# Designing a nanobody against a Rhizobacter DUF2845 protein

A methionine sits on a strand of the DUF2845 domain-containing protein from Rhizobacter sp., amid a site of hydrophobic strand residues and polar loops. Our binder is a nanobody modelled against this site.

The target sequence, possibly a single domain of the protein: MRAPRGALLGAAALALAGTGALATAPADGHYDGTLCVTVAAAPASCGAAEVGLSADSLARVRVSDITFQLWLYPSRVSVVVMHGNMQIHEFESAYAWQGPSLQFADVAKNTRYEVRLGERKP

The starting nanobody: EVQLVESGGGLVQTGGSLRLSCTASGSISSFDLIGWYRQVPGTQYELVAGIIGDGRIDYEDSVKGRFTISRDNAKNTLYLQMNSLKPEDTGMYYCAGFWLRYLRRSWGQGTQVTVSS

Predicted complex (target, then binder):
């Protein structure tokens, strides 16, 4: 069981409801989901995603031929964005789970990400 | 939206060369990934060559050493120099750019490359 304790330290955009209680990550497995990207005050851009949560603290979020590899450390997530085998971007962020929603940010780019998990696949 | 317009395709003999150009209506440096894709009839698109925002370049294995991607940011133009062309290089070549910030890809209309034996 991994608890995102780092969400208490760096999740300012995600801490509107307060801190102090640990959010439990969803079960490992494969999910249908949605990735939404919000730049500054612009409307979110969203796409259907396939999400894999694995036991070794790796979440993979795939939208079309783009994959976000999320290394979920206790206080921070390391995000690597891939197109096929080519890394196209990387950053680190605080993160938080709110039920089936994982939120993190690329602060340098004023960009917020939300991964919404849907149904767990068999 | 940034429009992409390809040019430079045509018919060429095996061993010949072509230079493809892709002119953008806006800044090509705004893309997180910009590159050339090709589609051989009856197949899926494949990335031929791409440039990412930090300048790193990747090539599909079958074109390494024969094709060279480059860009001129001042002219908002992406190039593909294609040397030592083979019949299997025949296909529709597309310029495409991707914005991670918007989860959006822009495609050009394509330019036909035909390599005769």
């Amino acid at each position: 069981m991994r608890a995102p304790r780092g969400a208490l330290l760096g999740a300012a955009a995600l801490a509107l409801a307060g801190t102090g209680a640990l959010a439990t990550a969803p079960a490992d497995g494969h999910y249908d989901g949605t990735l939404c990207v919000t730049v500054a005050a612009a409307p979110a851009s969203c796409g259907a995603a396939e999400v894999g949560l694995s036991a070794d603290s790796l979440a993979r979020v795939r939208v079309s031929d783009i994959t976000f590899q999320l290394w979920l450390y206790p206080s921070r997530v390391s995000v690597v964005v891939m197109h096929g085998n080519m890394q196209i971007h990387e950053f680190e962020s605080a993160y938080a789970w709110q039920g089936p929603s994982l939120q993190f940010a690329d602060v340098a780019k004023n960009t917020r990400y939300e991964v919404r998990l849907g149904e767990r696949k068999p | 939206e940034v429009q992409l317009v390809e040019s430079g395709g045509g018919l060429v003999q095996t061993g010949g060369s072509l230079r493809l150009s892709c002119t953008a209506s806006g800044s090509i440096s705004s893309f997180d990934l910009i590159g050339w894709y090709r589609q051989v009839p009856g197949t899926q698109y494949e990335l031929v060559a791409g440039i990412i925002g930090d300048g790193r370049i990747d090539y599909e294995d079958s074109v390494k050493g024969r094709f060279t991607i480059s860009r001129d940011n001042a002219k908002n133009t992406l190039y593909l120099q294609m040397n030592s062309l083979k019949p299997e290089d025949t296909g529709m070549y597309y310029c495409a750019g991707f914005w991670l910030r918007y989860l959006r890809r822009s495609w050009g209309q394509g330019t036909q490359v035909t390599v005769s034996s």

Every structure and binding outcome here is computed by a model, not measured. Numbering runs sequentially along each chain, with no antibody scheme. Each variant makes replacements in the best design so far, called the reference, and is compared with it.

## 1. Asp58Asn

The binder's Asp58, in CDR2, rests against the target's Met86. Is the Asp58Asn variant predicted to be a stronger binder than the reference, or a weaker one?

Neither; it is predicted to bind equivalently, so the reference stands. Asn58 keeps the Met86 contact and hydrogen-bonds to the target's Asn85, but trading the charge for this bond apparently gains nothing.

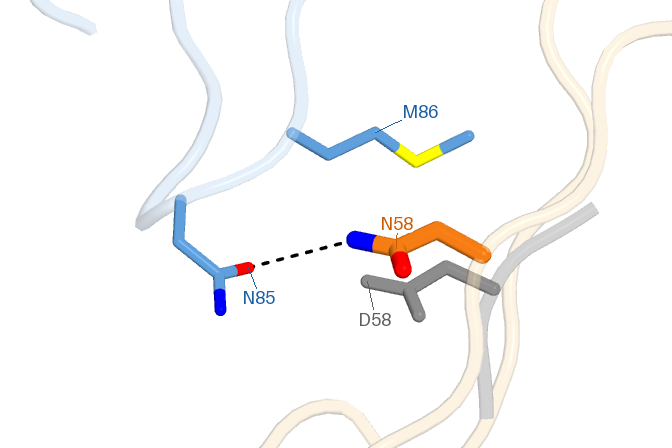
Asp58Asn beside the target's Asn85 and Met86, with the old side chain gray, the new one orange and target residues blue. Dashes in these pictures mark polar contacts in a single prediction; the text follows the consensus of the predictions, so the two can differ.

## 2. Phe98Asn

Phe98, in CDR3, lies against the target's Ile66. After Phe98Asn, is the binder expected to bind more or less avidly?

Less avidly, it seems, and Phe98 stays. The model cannot place this variant reliably. A small polar amide is probably a poor substitute for a ring that covers a hydrophobic strand residue.

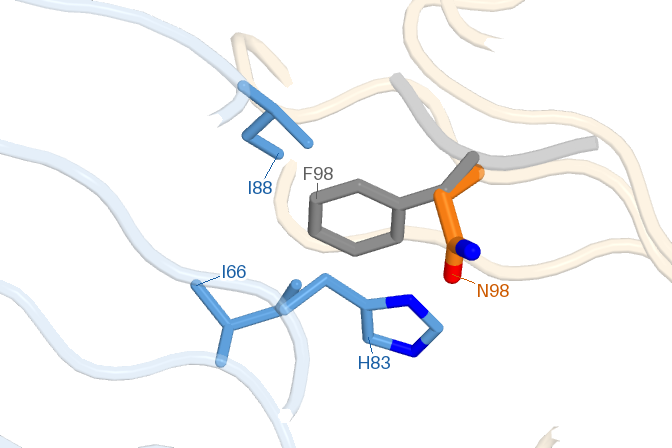
Phe98Asn with the target's Ile66, His83 and Ile88.

## 3. Asp32Val

Asp32, in CDR1, has no steady partner on the target. True or false: Asp32Val would cost the binder some of its predicted binding.

True, much of it is lost, and the replacement is dropped. No dependable pose emerges, and the starting contacts do not explain why. The aspartate may support the loop's shape or supply a useful charge.

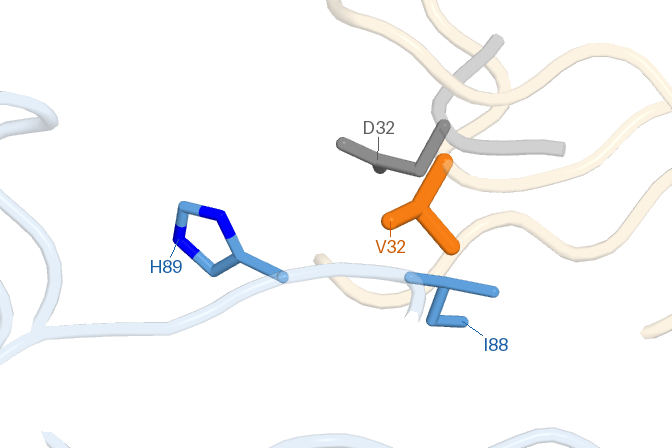
Asp32Val with the target's Ile88 and His89.

## 4. Leu33Asn + Tyr102Thr

Leu33, in CDR1, touches the target's His83 and Met86, while Tyr102, in CDR3, only grazes its Ser45. Does Leu33Asn + Tyr102Thr make a stronger or a weaker binder in the model?

A far weaker one, with an uncertain pose, so both are discarded. Losing leucine's hydrophobic contact is a plausible cause, but the two replacements cannot be separated.

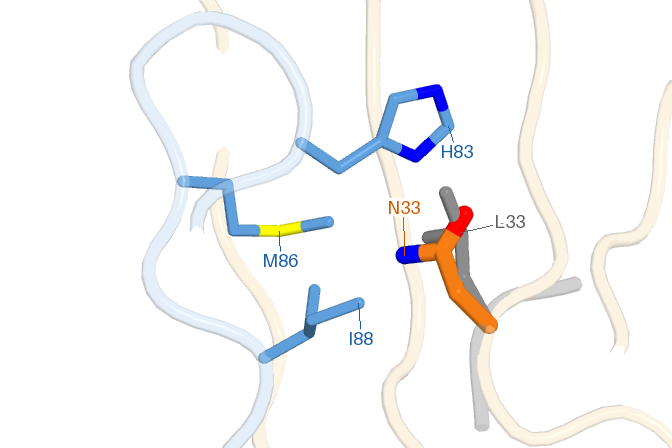
Leu33Asn with the target's His83, Met86 and Ile88.

## 5. Arg56Leu

Arg56, in CDR2, hydrogen-bonds to the backbone of the target's Gln87. After Arg56Leu, is the modelled binding more or less avid?

Less avid, it seems, and Arg56 remains. The variant has no trustworthy docking position. Leucine's side chain cannot donate a hydrogen bond, which probably matters beside an accessible strand backbone.

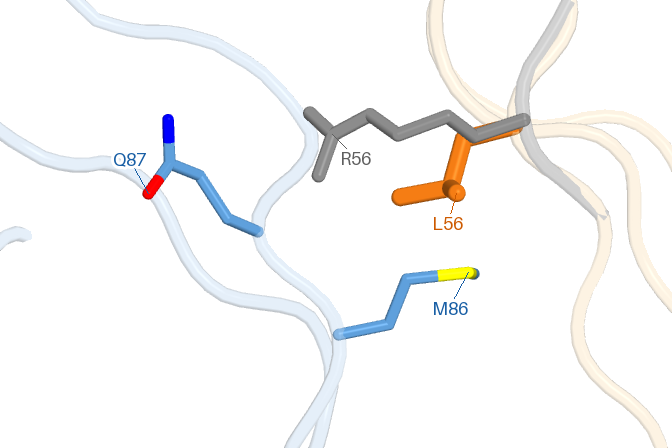
Arg56Leu, laid onto the earlier design's pose, with the target's Met86 and Gln87.

## 6. Leu33Phe

We return to Leu33 and its target partners, His83 and Met86. True or false: Leu33Phe would reduce predicted binding.

False; binding is retained at about the same level, and the reference is unchanged. Phe33 keeps both partners and also reaches the target's Ile88. There appears to be room for a ring, though no reward for it.

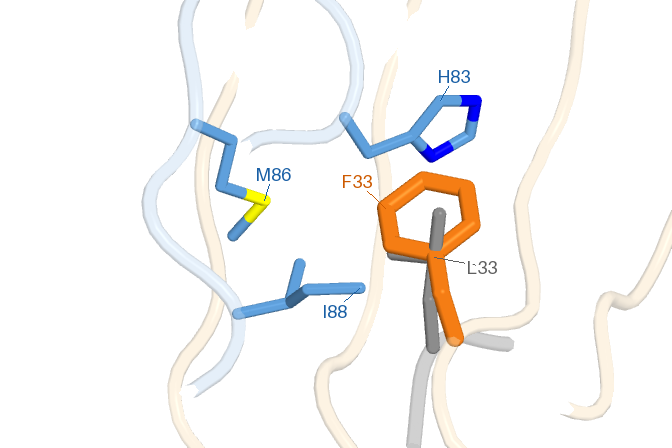
Leu33Phe with the target's His83, Met86 and Ile88.

## 7. Asp58His

The binder's Asp58 still lies against the target's Met86. Which better describes the Asp58His variant's prediction: a stronger binder, or a weaker one?

A stronger binder, and it becomes the reference. His58 keeps the Met86 contact, and elsewhere the binder's Asp32 forms a salt bridge with the target's Lys109. Asparagine brought no gain here, so removing the charge seems insufficient. The imidazole ring may fit methionine better.

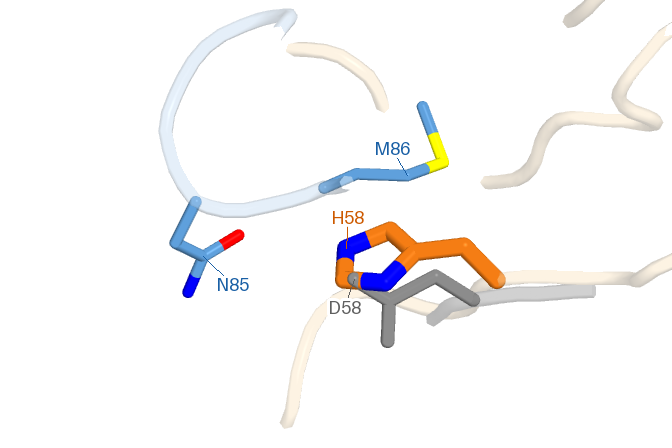
Asp58His with the target's Asn85 and Met86.

## 8. Leu100Ile

Leu100, in CDR3, nestles among the target's Phe68, Val81 and His89. After Leu100Ile, should we expect more or less avid binding?

More avid, it seems, and Ile100 is carried forward. It keeps those partners and adds the target's Ile88 and Tyr113, while the binder's Leu103 now reaches Phe68. Isoleucine is just as large but branches nearer the backbone, a shape that likely suits this largely hydrophobic patch.

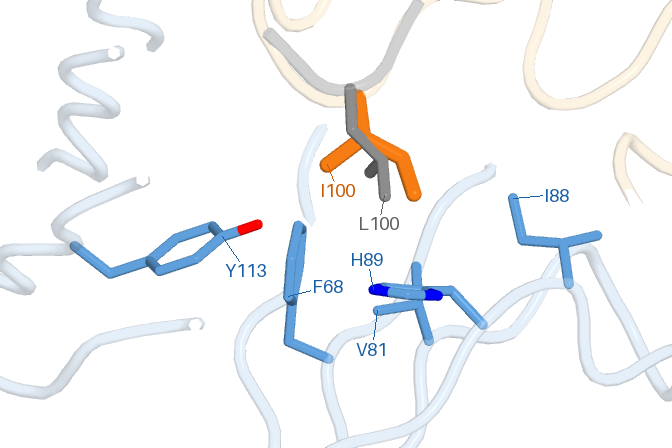
Leu100Ile with the target's Phe68, Val81, Ile88, His89 and Tyr113.

## 9. Ile52Ser

Ile52, in CDR2, contacts the target's Met86 and Ile88. True or false: Ile52Ser would cost the binder some computed binding.

False; it gains binding and becomes the reference. Ser52 touches only Ile88, but the binder's Arg56 now lies against the target's Gln87 and forms a salt bridge with its Glu90. A smaller side chain may let the loop settle more favorably.

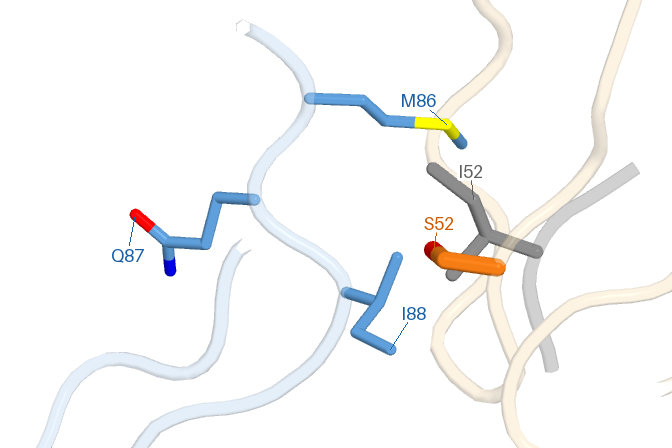
Ile52Ser with the target's Met86, Gln87 and Ile88.

## 10. Ile100Arg

Ile100 sits among the target's Phe68, Val81, Ile88, His89 and Tyr113. Is Ile100Arg predicted to bind more strongly or more weakly?

Far more weakly, so Ile100 stays. Arg100 leaves the patch and hydrogen-bonds to the target's Thr111 and the backbone of Lys109, pressing close to that lysine's positive charge. The binder's Phe98 loses contact with Ile88, and Leu103 with Phe68. The new bonds probably cannot repay the lost packing and the repulsion.

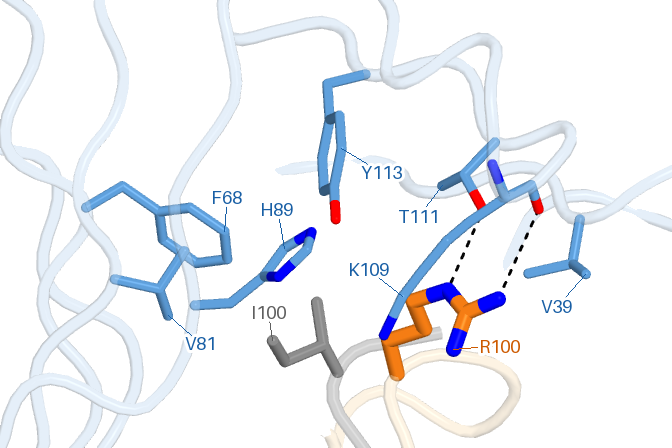
Ile100Arg with the target's Val39, Phe68, Val81, His89, Lys109, Thr111 and Tyr113.

## 11. Asp32Pro + Ile100Thr

Asp32 pairs with the target's Lys109, and Ile100 occupies the patch around its Phe68 and Val81. After Asp32Pro + Ile100Thr, is predicted binding more or less avid?

Much less avid, it seems, and neither is kept. The model finds no convincing arrangement. Proline cannot form the salt bridge and threonine offers less hydrophobic surface, so either or both could be responsible.

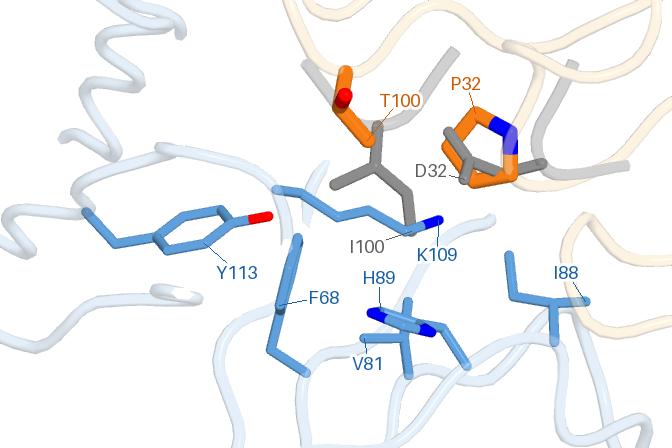
Asp32Pro + Ile100Thr with the target's Phe68, Val81, Ile88, His89, Lys109 and Tyr113.

## 12. Leu103Pro + Arg105Tyr

In CDR3, Leu103 covers the target's Leu35, Val37, Cys46 and Phe68, and Arg105 forms a salt bridge with its Asp65. True or false: Leu103Pro + Arg105Tyr would sacrifice modelled binding.

True, a great deal is lost, and the reference holds. Pro103 keeps Leu35 and Val37 but trades Cys46 and Phe68 for the target's Val63. Tyr105 lies along the target's Ser64, Asp65 and Ile66, hydrogen-bonding to Asp65.

Elsewhere, the binder's Tyr37 and Tyr102 gain hydrogen bonds, but Tyr37 stops pressing against the target's His83, and Arg56 loses Gln87 and Glu90. The interface seems to shift unfavorably, though neither replacement can be singled out.

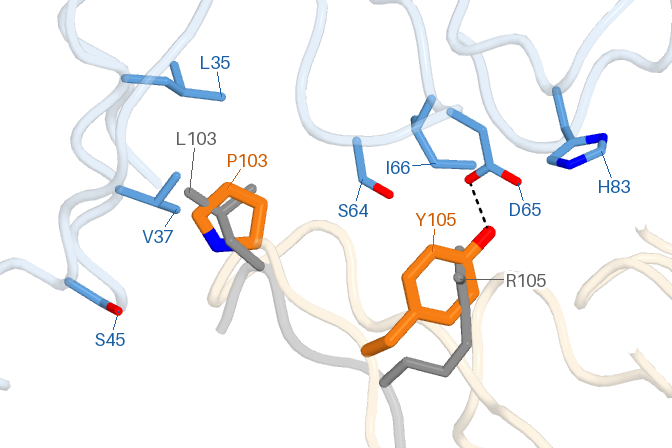
Leu103Pro + Arg105Tyr with the target's Leu35, Val37, Ser45, Ser64, Asp65, Ile66 and His83.

## 13. Leu33Met

In the current reference, Leu33 touches the target's His83, Met86 and Ile88. Does the model make Leu33Met a stronger binder, or a weaker one?

A weaker one, so leucine remains. Met33 has the same partners, so contacts do not explain the loss. Its flexible chain may cost more to hold still than leucine or phenylalanine.

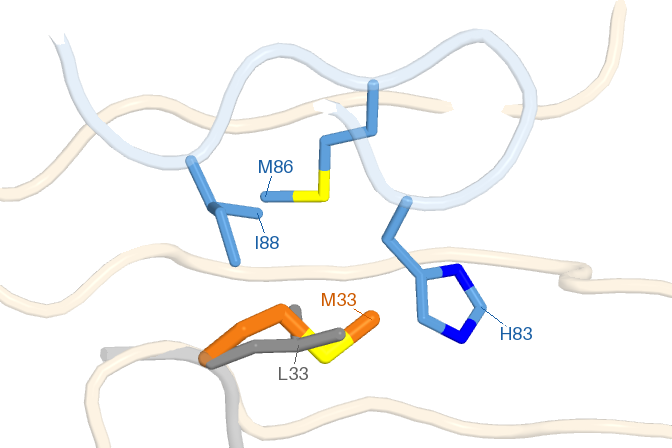
Leu33Met with the target's His83, Met86 and Ile88.

## 14. Ile51Trp

Ile51, in CDR2, merely brushes the target's Met86. After Ile51Trp, is the binder predicted to bind more or less avidly?

Apparently neither; binding looks unchanged, and Ile51 is kept. Trp51 also only skims Met86, suggesting that the extra bulk lies mostly outside the interface.

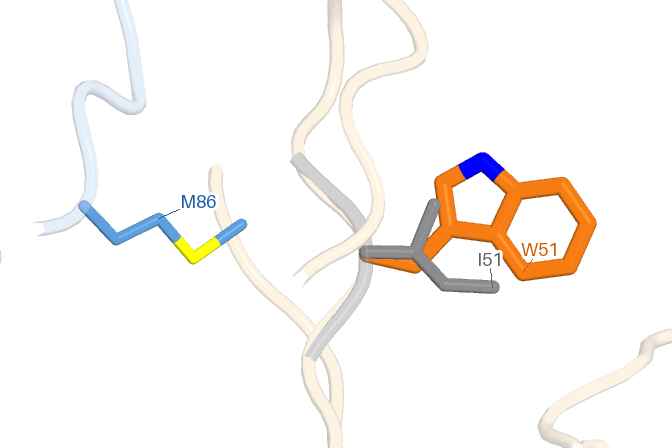
Ile51Trp with the target's Met86.

## 15. Arg105Ser

Arg105 pairs with Asp65, in a target loop. True or false: Arg105Ser would weaken predicted binding.

True, binding is lost, and Arg105 stays. Ser105 finds no lasting partner, and the binder's Leu47, Phe98 and Leu103 lose touch with the target's His83, Ile88 and Phe68, respectively. The salt bridge may help steady the wider interface.

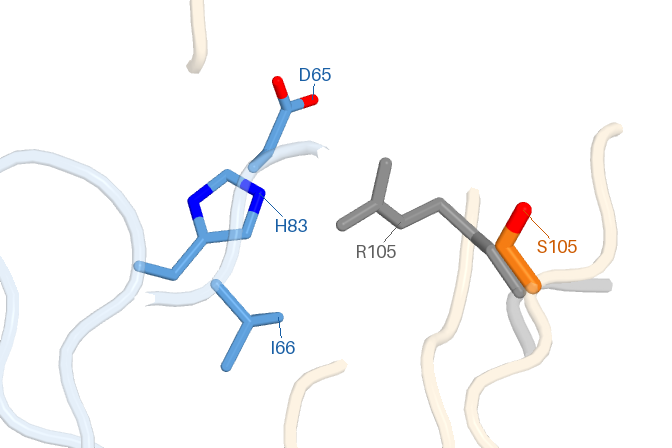
Arg105Ser with the target's Asp65, Ile66 and His83.

## 16. Gly53Lys + Arg101Gly

Gly53, in CDR2, grazes the target's Ile88, and Arg101, in CDR3, leans on its Val39. Is Gly53Lys + Arg101Gly expected to be a stronger binder, or a weaker one?

A stronger binder, and both are carried forward. Gly101 only brushes the target's Val37, Val39 and Ser45, while the binder's Tyr102 takes over the Val39 contact. Lys53 sits near the like-charged Lys109 of the target, Arg56 loses its salt bridge to Glu90, and the binder's Tyr37 no longer presses against His83.

These contacts do not readily explain the gain. Glycine may free CDR3 to seat Tyr102, but neither replacement is tested alone.

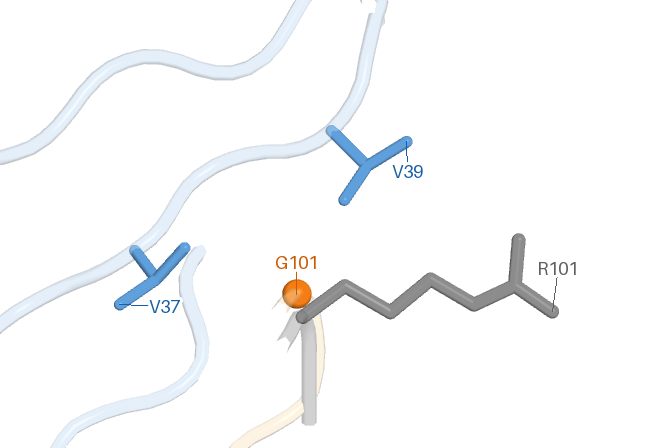
Arg101Gly with the target's Val37 and Val39.

## What this target wants from a binder

The best design carries Ile52Ser + Gly53Lys + Asp58His + Leu100Ile + Arg101Gly. It is predicted to bind far better than the start, with a confidently modelled interface.

Its sequence: EVQLVESGGGLVQTGGSLRLSCTASGSISSFDLIGWYRQVPGTQYELVAGISKDGRIHYEDSVKGRFTISRDNAKNTLYLQMNSLKPEDTGMYYCAGFWIGYLRRSWGQGTQVTVSS

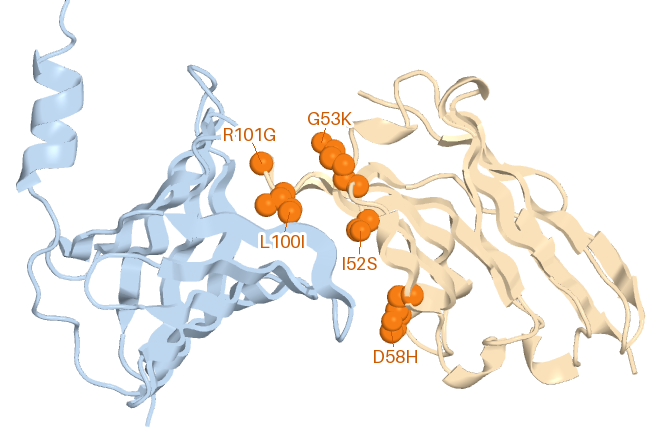
The final complex, with the target pale blue, the binder pale orange and side chains that differ from the start as orange spheres.

The predictions favor hydrophobic CDR3 side chains across the target's strands: Phe98 on Ile66 and Ile88, Ile100 in the patch around Phe68, Val81 and Tyr113, and Leu103 over Leu35, Val37, Cys46 and Phe68. Around the target's His83, Met86 and Ile88, they favor leucine or phenylalanine at binder position 33, a small serine at 52 and histidine at 58. The framework's Tyr37 and Leu47 also meet His83, but are untested.

Charged residues complete the modelled interface, with the binder's Asp32 pairing with Lys109, Arg105 pairing with Asp65, and Arg56 lying against Gln87. Lys53 and Gly101 are supported only as a pair.

The predictions argue against removing the charges at 32, 56 and 105, and against asparagine at 98, arginine at 100 or methionine at 33. The prolines tried appear only in double replacements, so they remain suspects. Throughout, an added hydrogen bond or more bulk seems to matter less than a well-fitting side chain.